# Editing a nanobody against a DUF1579 domain-containing protein

The target was a DUF1579 domain-containing protein from Gammaproteobacteria.

Target sequence: MRSRSMLLTSAPLLALCLYSGAAVADLKVLDLFIGSWDIDAETLQPTPGTAHYSERYDWVLDGKFLRGETGRKADGSQDIVFGTYDAQADGYTFWIFSSSGSFIYLPPGSWDERRRIMEWRNPKGFDLNYYSSCRFPDRDNRYCDLIMKDWKGQVILELKWHAMRRAD

Starting nanobody, numbered sequentially rather than by an antibody scheme: EVQLLESGGGEVQPGGSLRLSCAASGFTFAIYQMSWYRQAPGKQREWVSEINFQGYTRYAESVKGRFTISRDNAKNTLYLQMSSLRAEDTAVYYCAKGKLMLLPGEDEHWGQGTLVTVKP

The two are predicted to dock like this:
Amino acid sequence: MRSRSMLLTSAPLLALCLYSGAAVADLKVLDLFIGSWDIDAETLQPTPGTAHYSERYDWVLDGKFLRGETGRKADGSQDIVFGTYDAQADGYTFWIFSSSGSFIYLPPGSWDERRRIMEWRNPKGFDLNYYSSCRFPDRDNRYCDLIMKDWKGQVILELKWHAMRRAD
Amino acid sequence: EVQLLESGGGEVQPGGSLRLSCAASGFTFAIYQMSWYRQAPGKQREWVSEINFQGYTRYAESVKGRFTISRDNAKNTLYLQMSSLRAEDTAVYYCAKGKLMLLPGEDEHWGQGTLVTVKP
Repeated sequence: MRSRSMLLTSAPLLALCLYSGAAVADLKVLDLFIGSWDIDAETLQPTPGTAHYSERYDWVLDGKFLRGETGRKADGSQDIVFGTYDAQADGYTFWIFSSSGSFIYLPPGSWDERRRIMEWRNPKGFDLNYYSSCRFPDRDNRYCDLIMKDWKGQVILELKWHAMRRAD
Repeated sequence: EVQLLESGGGEVQPGGSLRLSCAASGFTFAIYQMSWYRQAPGKQREWVSEINFQGYTRYAESVKGRFTISRDNAKNTLYLQMSSLRAEDTAVYYCAKGKLMLLPGEDEHWGQGTLVTVKP
């Protein structure tokens, strides 16, 4: 831990304990994703299109990480997702690994309990400006979008998807 | 129409360096994964390197540490900086546009290639 890096004190150890307690409560927000889902996805930009596939999320690694995986999509592809709560950033971060051999990292996003919206934005320093959100109007539905803009502010990618929870 | 135009190939001595460029047009370059492939005479085409839209890179083991992929989204251009070149790097190098990562999408597209020759 070195330490700290922080300036030279023992106070960081107490702070880490407090964050661990808060991290458990905040991590539990990801229960929103747990279970099996049917996904209806739509591309609006750059070229209109649709996709339908399944998705399942479970807790893994002693309840520290969310793991999602899709069923086979129409093009034969498949994804695995990991998610967690990052206590230092106070946000929810995800990794999406594709059967294409590549991955996408989503920097920590925020949760608004009253509006039931989780949001992700670009960190500074990226060429593209993106915004994504998922709204959870109830236990069985989430509505998500992703919008990317170029440096001129033009929308160059626009995706929407609706996930409906499957009855087990 | 998707167009991918490679350039920068040529002859080089062992241990030398070359920089390949790929000028892209006809699609929204910035949101696609881009790759380099190569094909030596009498061999199958092999993957060399890729870079996703967020800038994360991967390399074939045979080129790791010697080649660097990069992209300039404002210029719609993909690059491959090659250093410490060896005879086995002699090949036609192809630029490739990948699929859209977030949804099932379009087919891959390939350029015409640029020849790199490392002299014995």

All structures and binding effects here came from computation, not experiment.

## Ile31→Trp and Tyr56→Leu

Against the starting design, the mutant with Ile31→Trp and Tyr56→Leu was predicted to bind worse. In CDR1, Ile31 had rested against target Pro46, Ile156 and Leu157, while Tyr56 in CDR2 lay on target Phe103 and Tyr105. The mutant could not be placed reliably, so its contacts were unknown. Tryptophan may have been too bulky, or leucine a poor substitute for a ring.

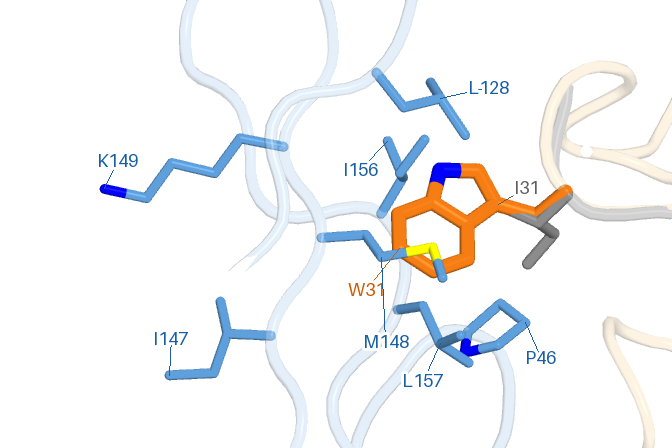
Ile31→Trp overlaid on the earlier pose near target Pro46, Ile156 and Leu157, with the old side chain gray, the new one orange and target residues blue. Each close-up shows one of several predicted models, with close polar atoms joined by dashes; only those that persist from model to model count as bonds in the text.

## Gln33→Leu and Leu102→Asn

Gln33→Leu with Leu102→Asn was predicted to harm binding, leaving the start as the running best. Gln33 in CDR1 had hydrogen-bonded to target Ser102, and Leu102 in CDR3 had touched target Ile104 and Leu159. No dependable pose emerged, but either edit could have been costly: a leucine side chain cannot make that hydrogen bond, and asparagine is poorly suited to greasy neighbours.

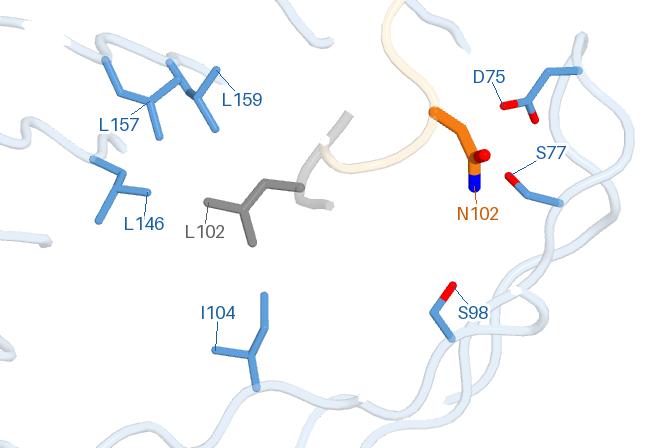
Leu102→Asn overlaid on the earlier pose, near target Ile104, Leu146 and Leu159.

## Phe53→Ile and Tyr56→Phe

Modelled with the target, the mutant carrying Phe53→Ile and Tyr56→Phe seemed a stronger binder and became the running best. Within CDR2, Ile53 kept the contact with target Met148 but gave up Ile104, and Phe56 stayed on target Phe103 but left Tyr105. Binder Ala30 also lost its packing against target Leu128. These losses did not explain the gain, and neither edit could be credited alone.

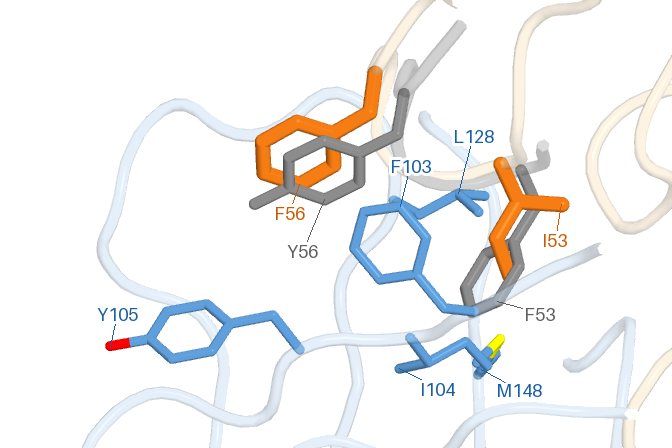
Phe53→Ile and Tyr56→Phe beside target Phe103, Ile104, Tyr105 and Met148.

## Ile31→Met, Ile53→Leu and Gly105→Glu

Predicted affinity after Ile31→Met, Ile53→Leu and Gly105→Glu stood far below that of the running best. Ile31 had occupied the patch around target Ile156, Ile53 had met target Met148, and the backbone of Gly105 in CDR3 had hydrogen-bonded to target Asp75. The new arrangement was uncertain. Glutamate might have been repelled by that aspartate, though the reshaped hydrophobic side chains could also have fitted poorly.

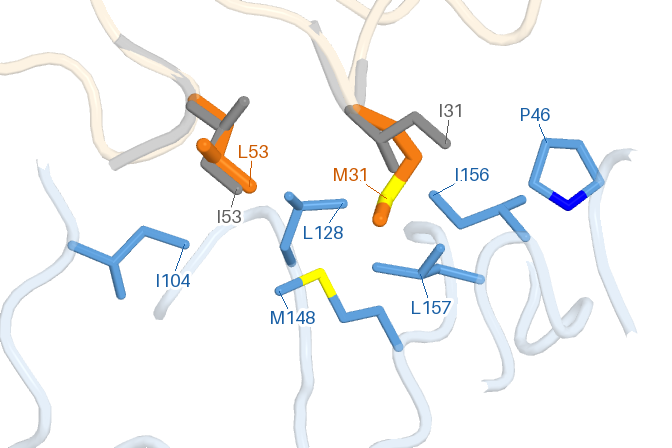
Ile31→Met and Ile53→Leu overlaid on the earlier pose, near target Pro46, Met148 and Ile156.

## Arg58→Asp and Glu106→Asp

The mutant with Arg58→Asp and Glu106→Asp had much lower computed affinity than the running best. Arg58 in CDR2 had only grazed target Gly101, as Glu106 in CDR3 had target Asp75. Such light contacts did not account for the drop, and there was no trustworthy pose to inspect. The charge reversal at binder position 58 was one possible cause.

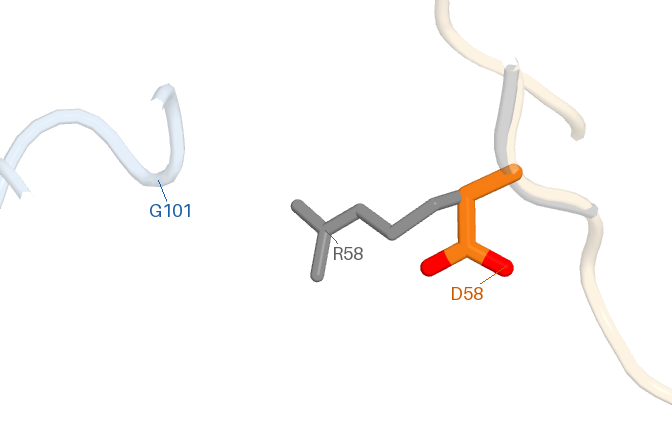
Arg58→Asp overlaid on the earlier pose, beside target Gly101.

## Glu50→Asp and Gly105→Ala

Glu50→Asp with Gly105→Ala was predicted to be about equivalent to the running best and was not kept. Glu50 in CDR2 had brushed target Gly101, whereas Asp50 made no lasting contact. Ala105 preserved the backbone hydrogen bond to target Asp75 and added packing there. That may have been offset elsewhere, since binder Asn73 lost its hydrogen bond to target Asp127 and binder Pro104 left target Lys73.

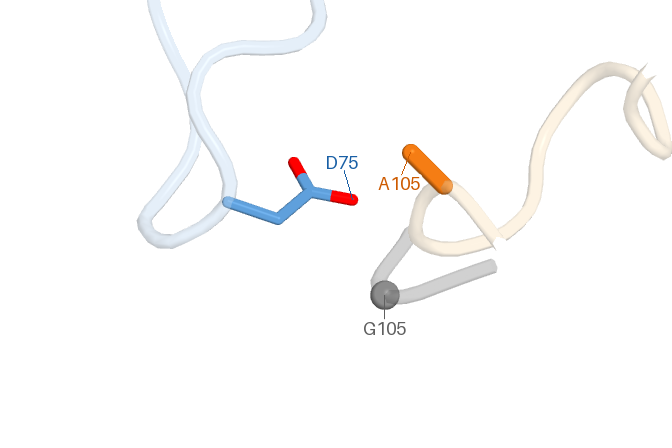
Gly105→Ala next to target Asp75.

## Asn52→Tyr and Phe56→Leu

Asn52→Tyr with Phe56→Leu was expected to be detrimental relative to the running best. Both CDR2 residues had engaged target Phe103, Asn52 by hydrogen-bonding to its backbone and Phe56 by packing against it. The mutant's placement was unreliable. Tyrosine probably could not reproduce the short amide's geometry, and leucine at 56 again appeared in a losing mutant, though never alone.

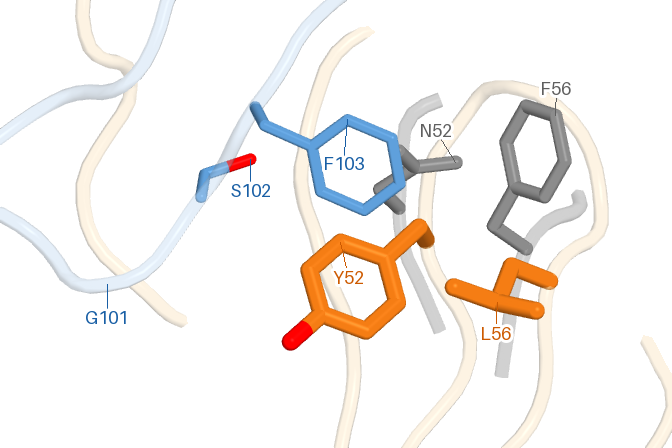
Asn52→Tyr and Phe56→Leu near target Gly101, Ser102 and Phe103.

## Gln33→Asn, Asn52→Leu and Ile53→Trp

In the modelling, Gln33→Asn, Asn52→Leu and Ile53→Trp seemed to make a far weaker binder than the running best. The old residues had supplied hydrogen bonds to target Ser102 and the Phe103 backbone, plus packing on target Met148. With no credible new pose, the likely suspects were the loss of the Asn52 amide and the bulk of tryptophan.

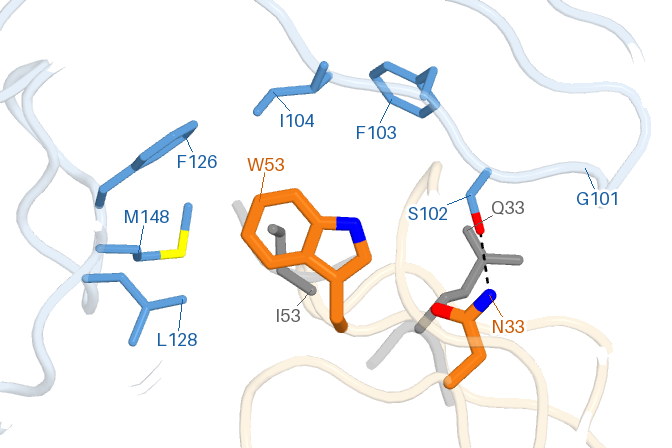
Ile53→Trp and Gln33→Asn with target Ser102, Ile104 and Met148.

## Ile53→Phe, Gln54→Ile and Leu103→Val

After Ile53→Phe, Gln54→Ile and Leu103→Val, computed affinity fell far below that of the running best. Ile53 had touched target Met148, and Gln54 in CDR2 had lain against target Ile104 while hydrogen-bonding to the Tyr105 backbone. Leu103 in CDR3 had reached target Thr43 and Leu159.

The new contacts could not be established. Phenylalanine at 53 had been accommodated in the starting design, so losing the glutamine's hydrogen bond or the leucine's reach may have mattered more.

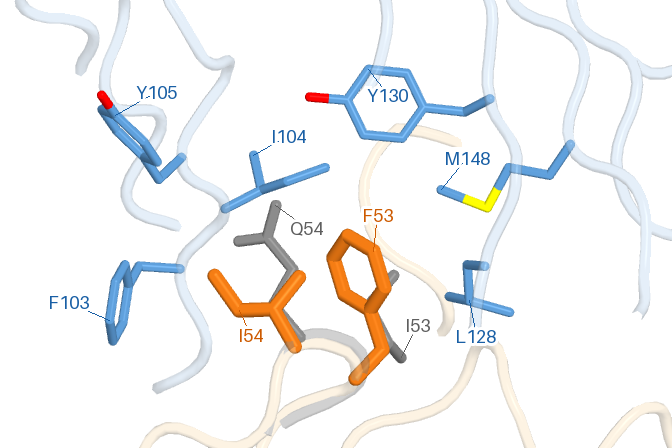
Ile53→Phe and Gln54→Ile near target Ile104, Tyr105 and Met148.

## Leu100→Asn, Met101→Ile and Pro104→Leu

The CDR3 mutant with Leu100→Asn, Met101→Ile and Pro104→Leu had higher predicted affinity and became the running best. Leu100 had only skimmed target Pro46 and Leu157, and Asn100 still skimmed the latter. Ile101 kept methionine's contacts with target Ile96, Ser98, Ser102, Phe103 and Ile104, dropping Phe97. Leu104, like proline, met target Ala51, Lys73 and Asp75.

Meanwhile, binder Leu103 shifted from target Leu159 to Pro46 and Leu157. The loop may have settled into a better fit, but no single edit could be given the credit.

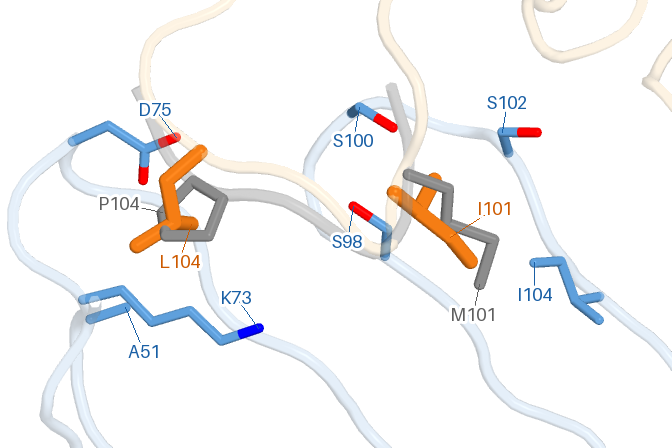
Met101→Ile and Pro104→Leu with target Ala51, Lys73, Asp75, Ser98 and Ile104.

## Ile31→Val, Asn100→Met and Leu102→Ile

Compared with the running best, Ile31→Val, Asn100→Met and Leu102→Ile gave worse predicted binding. Val31 held target Ile156 but lost Pro46 and Leu157, and Ile102 held target Leu159 but lost Ile104 and Leu146. Met100 pressed against target Leu157 while binder Leu103 left it, and binder Ile53 regained target Ile104. Thinner packing at binder positions 31 and 102 plausibly outweighed the gains.

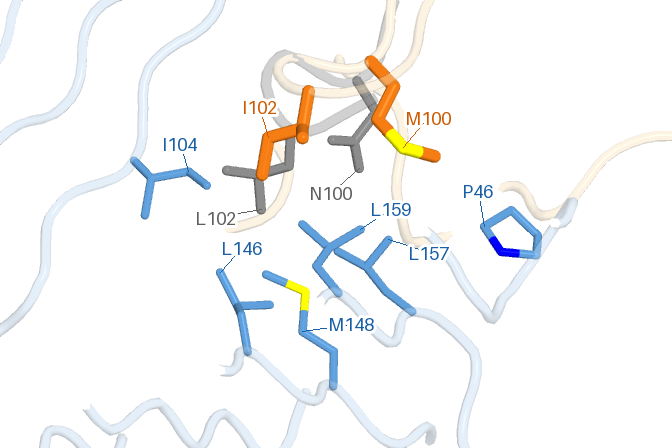
Leu102→Ile and Asn100→Met near target Ile104, Leu146, Leu157 and Leu159.

## Ala30→Glu, Gln33→Glu and Gln54→Ile

Ala30→Glu, Gln33→Glu and Gln54→Ile together were predicted to be highly detrimental relative to the running best. Ala30 in CDR1 had lightly touched target Leu128 and Ile156. Glu30 leaned on the latter but brought its negative charge close to target Asp150. Glu33 kept the hydrogen bond to target Ser102, whereas Ile54 lost the one to the target Tyr105 backbone and made only glancing contacts.

Despite some new packing elsewhere, binder Ile53 left target Met148, and framework Asn73 and Ala74 left target Asp127 and Trp151. Charge repulsion and the missing hydrogen bonds were reasonable explanations.

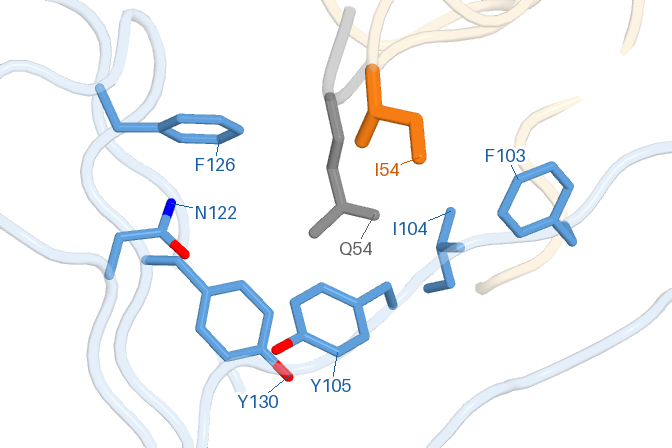
Gln54→Ile beside target Ile104, Tyr105 and Phe126.

## Thr28→Arg and Leu104→Phe

Modelled in complex, the mutant with Thr28→Arg and Leu104→Phe seemed to bind much like the running best and was not carried forward. In CDR1, Arg28 retained threonine's contact with target Ile156, reached Pro46, and hydrogen-bonded to target Gln45 and the Val155 and Ile156 backbone. Phe104 stayed on target Ala51 but traded Lys73 and Asp75 for Ala41 and Tyr53. The added hydrogen bonds brought no net benefit, perhaps because surface polar groups are already well served by water.

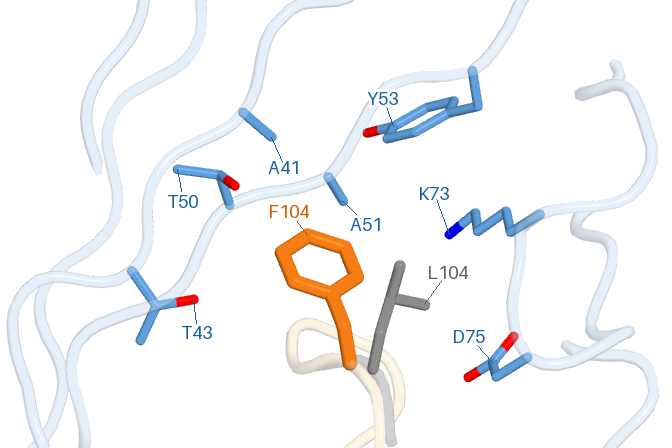
Leu104→Phe among target Ala41, Ala51, Tyr53, Lys73 and Asp75.

## Thr28→Leu, Leu103→Tyr and Leu104→Ile

Expected affinity after Thr28→Leu, Leu103→Tyr and Leu104→Ile stood far below that of the running best. Leu28 touched target Pro46 as well as Ile156, and Tyr103 kept target Thr43, Pro46 and Leu157. The binder's new Ile104 met target Ala41 and Ala51 but no longer Lys73 or Asp75.

Binder Ile31 also lost target Pro46, and binder Leu102 lost target Leu159. Larger residues may have displaced their neighbours, although the contacts only partly explained so large a drop.

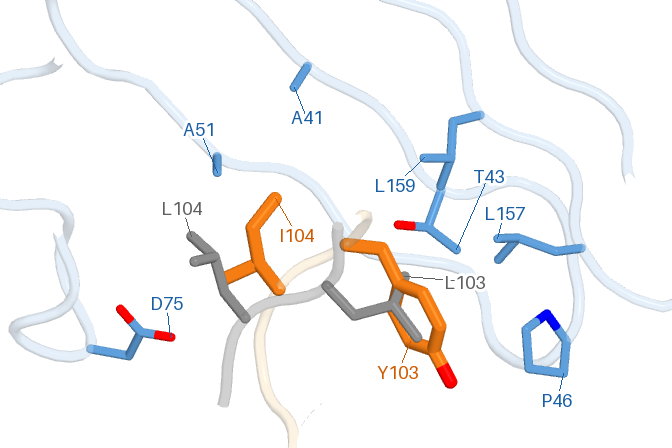
Leu103→Tyr and Leu104→Ile near target Thr43, Pro46, Ala51 and Leu157.

## Ala30→Phe and Gly105→Asn

The mutant with Ala30→Phe and Gly105→Asn had much lower modelled affinity than the running best. Ala30 had sat at the edge of target Leu128 and Ile156, and the Gly105 backbone had bonded to target Asp75. No convincing pose was found. Both edits enlarged small residues, so crowding or a change in loop shape was possible.

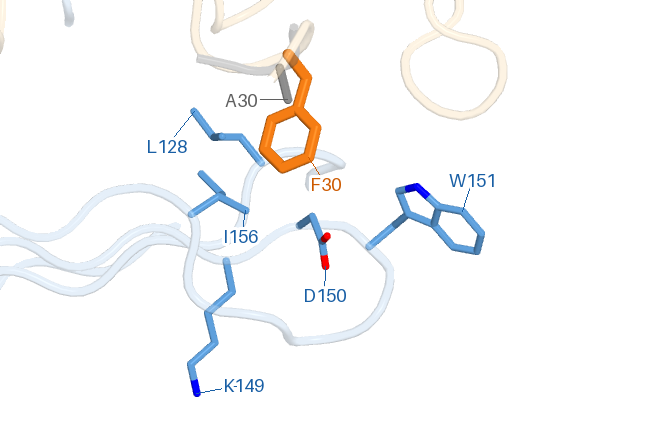
Ala30→Phe near target Leu128, Asp150, Trp151 and Ile156.

## Thr28→Glu and Gln33→Asn

Thr28→Glu with Gln33→Asn came out about equal to the running best in predicted binding and was not retained. Glu28 still lay against target Ile156, and Asn33 still hydrogen-bonded to target Ser102. This suggested that Asn33 had not been the main problem when it accompanied Asn52→Leu and Ile53→Trp.

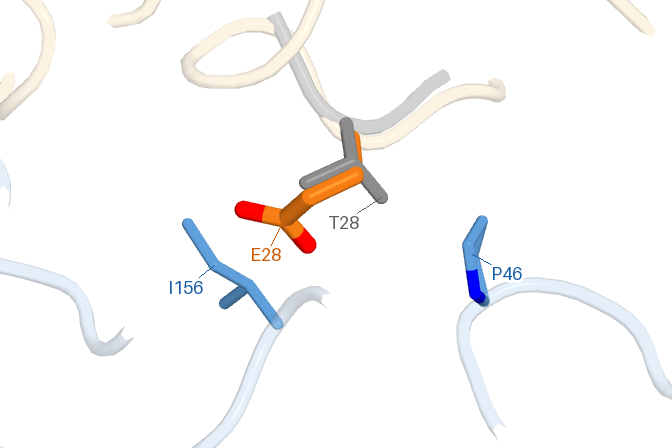
Thr28→Glu beside target Pro46 and Ile156.

## Gln33→Asp and Leu102→Phe

Gln33→Asp with Leu102→Phe was predicted to benefit binding, and this mutant became the running best. Asp33 maintained the hydrogen bond to target Ser102. Phe102 kept leucine's contacts with target Ile104, Leu146 and Leu159 and extended to Met148, while binder Ile53 regained target Ile104. The ring plausibly covered this hydrophobic surface more fully, though its effect was not separated from the aspartate's.

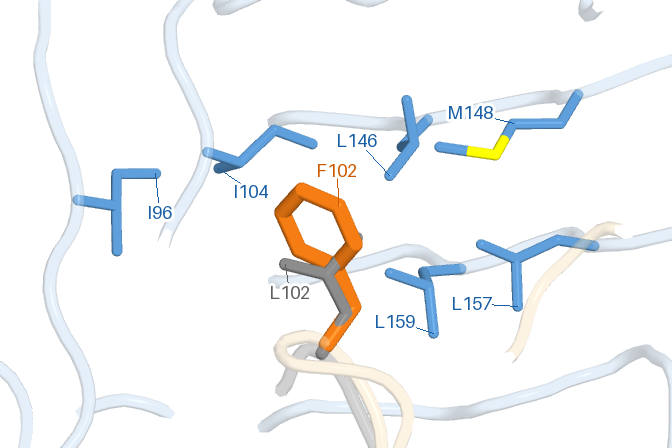
Leu102→Phe with target Ile104, Leu146, Met148 and Leu159.

## Ile31→Tyr and Gly105→Asn

When modelled, the mutant with Ile31→Tyr and Gly105→Asn seemed a far weaker binder than the running best. Ile31 had nestled against target Pro46, Ile156 and Leu157, and Gly105 had made its backbone hydrogen bond to target Asp75. The mutant's pose was too uncertain to read. Both an aromatic at 31 and asparagine at 105 had featured in earlier losses, so either could have contributed.

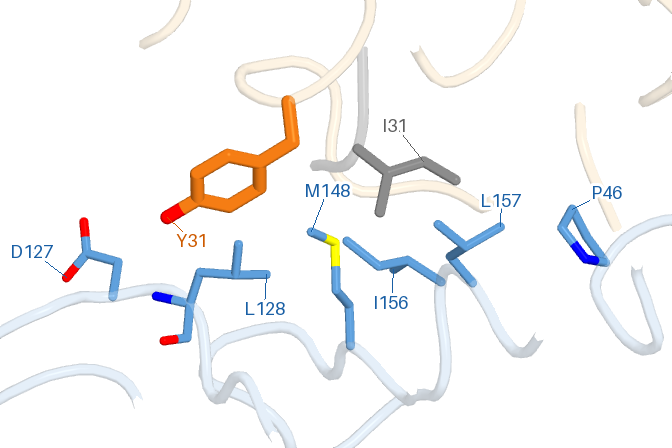
Ile31→Tyr near target Pro46, Leu128, Ile156 and Leu157.

## The overall best design

The best design combined Gln33→Asp, Phe53→Ile, Tyr56→Phe, Leu100→Asn, Met101→Ile, Leu102→Phe and Pro104→Leu. It was predicted to bind far better than the start, with moderate confidence in its modelled interface.

Final sequence: EVQLLESGGGEVQPGGSLRLSCAASGFTFAIYDMSWYRQAPGKQREWVSEINIQGFTRYAESVKGRFTISRDNAKNTLYLQMSSLRAEDTAVYYCAKGKNIFLLGEDEHWGQGTLVTVKP

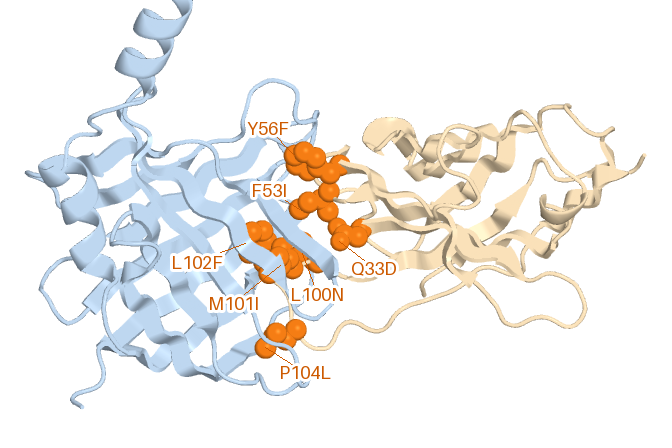
The whole final complex, with the target pale blue, the binder pale orange and side chains that differ from the start as orange spheres.

## What this target wants from a binder

The predictions favored well-fitted hydrophobic side chains over the target's strands. In CDR3, that meant Ile101 against target Ile96 and Ile104, Phe102 across target Leu146, Met148 and Leu159, and Leu103 by target Thr43, Pro46 and Leu157. Binder position 104 took leucine near target Ala51, with phenylalanine apparently tolerated. The other loops contributed Ile31 on target Pro46, Ile156 and Leu157, Ile53 on target Ile104 and Met148, and Phe56 on target Phe103.

They also favored keeping the polar anchors: binder Asn52 and Gln54 to the target backbone at Phe103 and Tyr105, a hydrogen-bonding Asp, Asn or Gln at 33 for target Ser102, and framework Asn73 for target Asp127. Glycine or alanine at binder position 105 preserved the backbone bond to target Asp75.

Predicted binding fell whenever binder Ile31, Asn52, Gln54 or Leu103 was replaced. It also fell in mutants with Glu or Phe at 30, Leu at 33 or 56, Asp at 58, Asn or Ile at 102, or Glu or Asn at 105. Every mutant combined edits, so these preferences for individual positions remained inferences.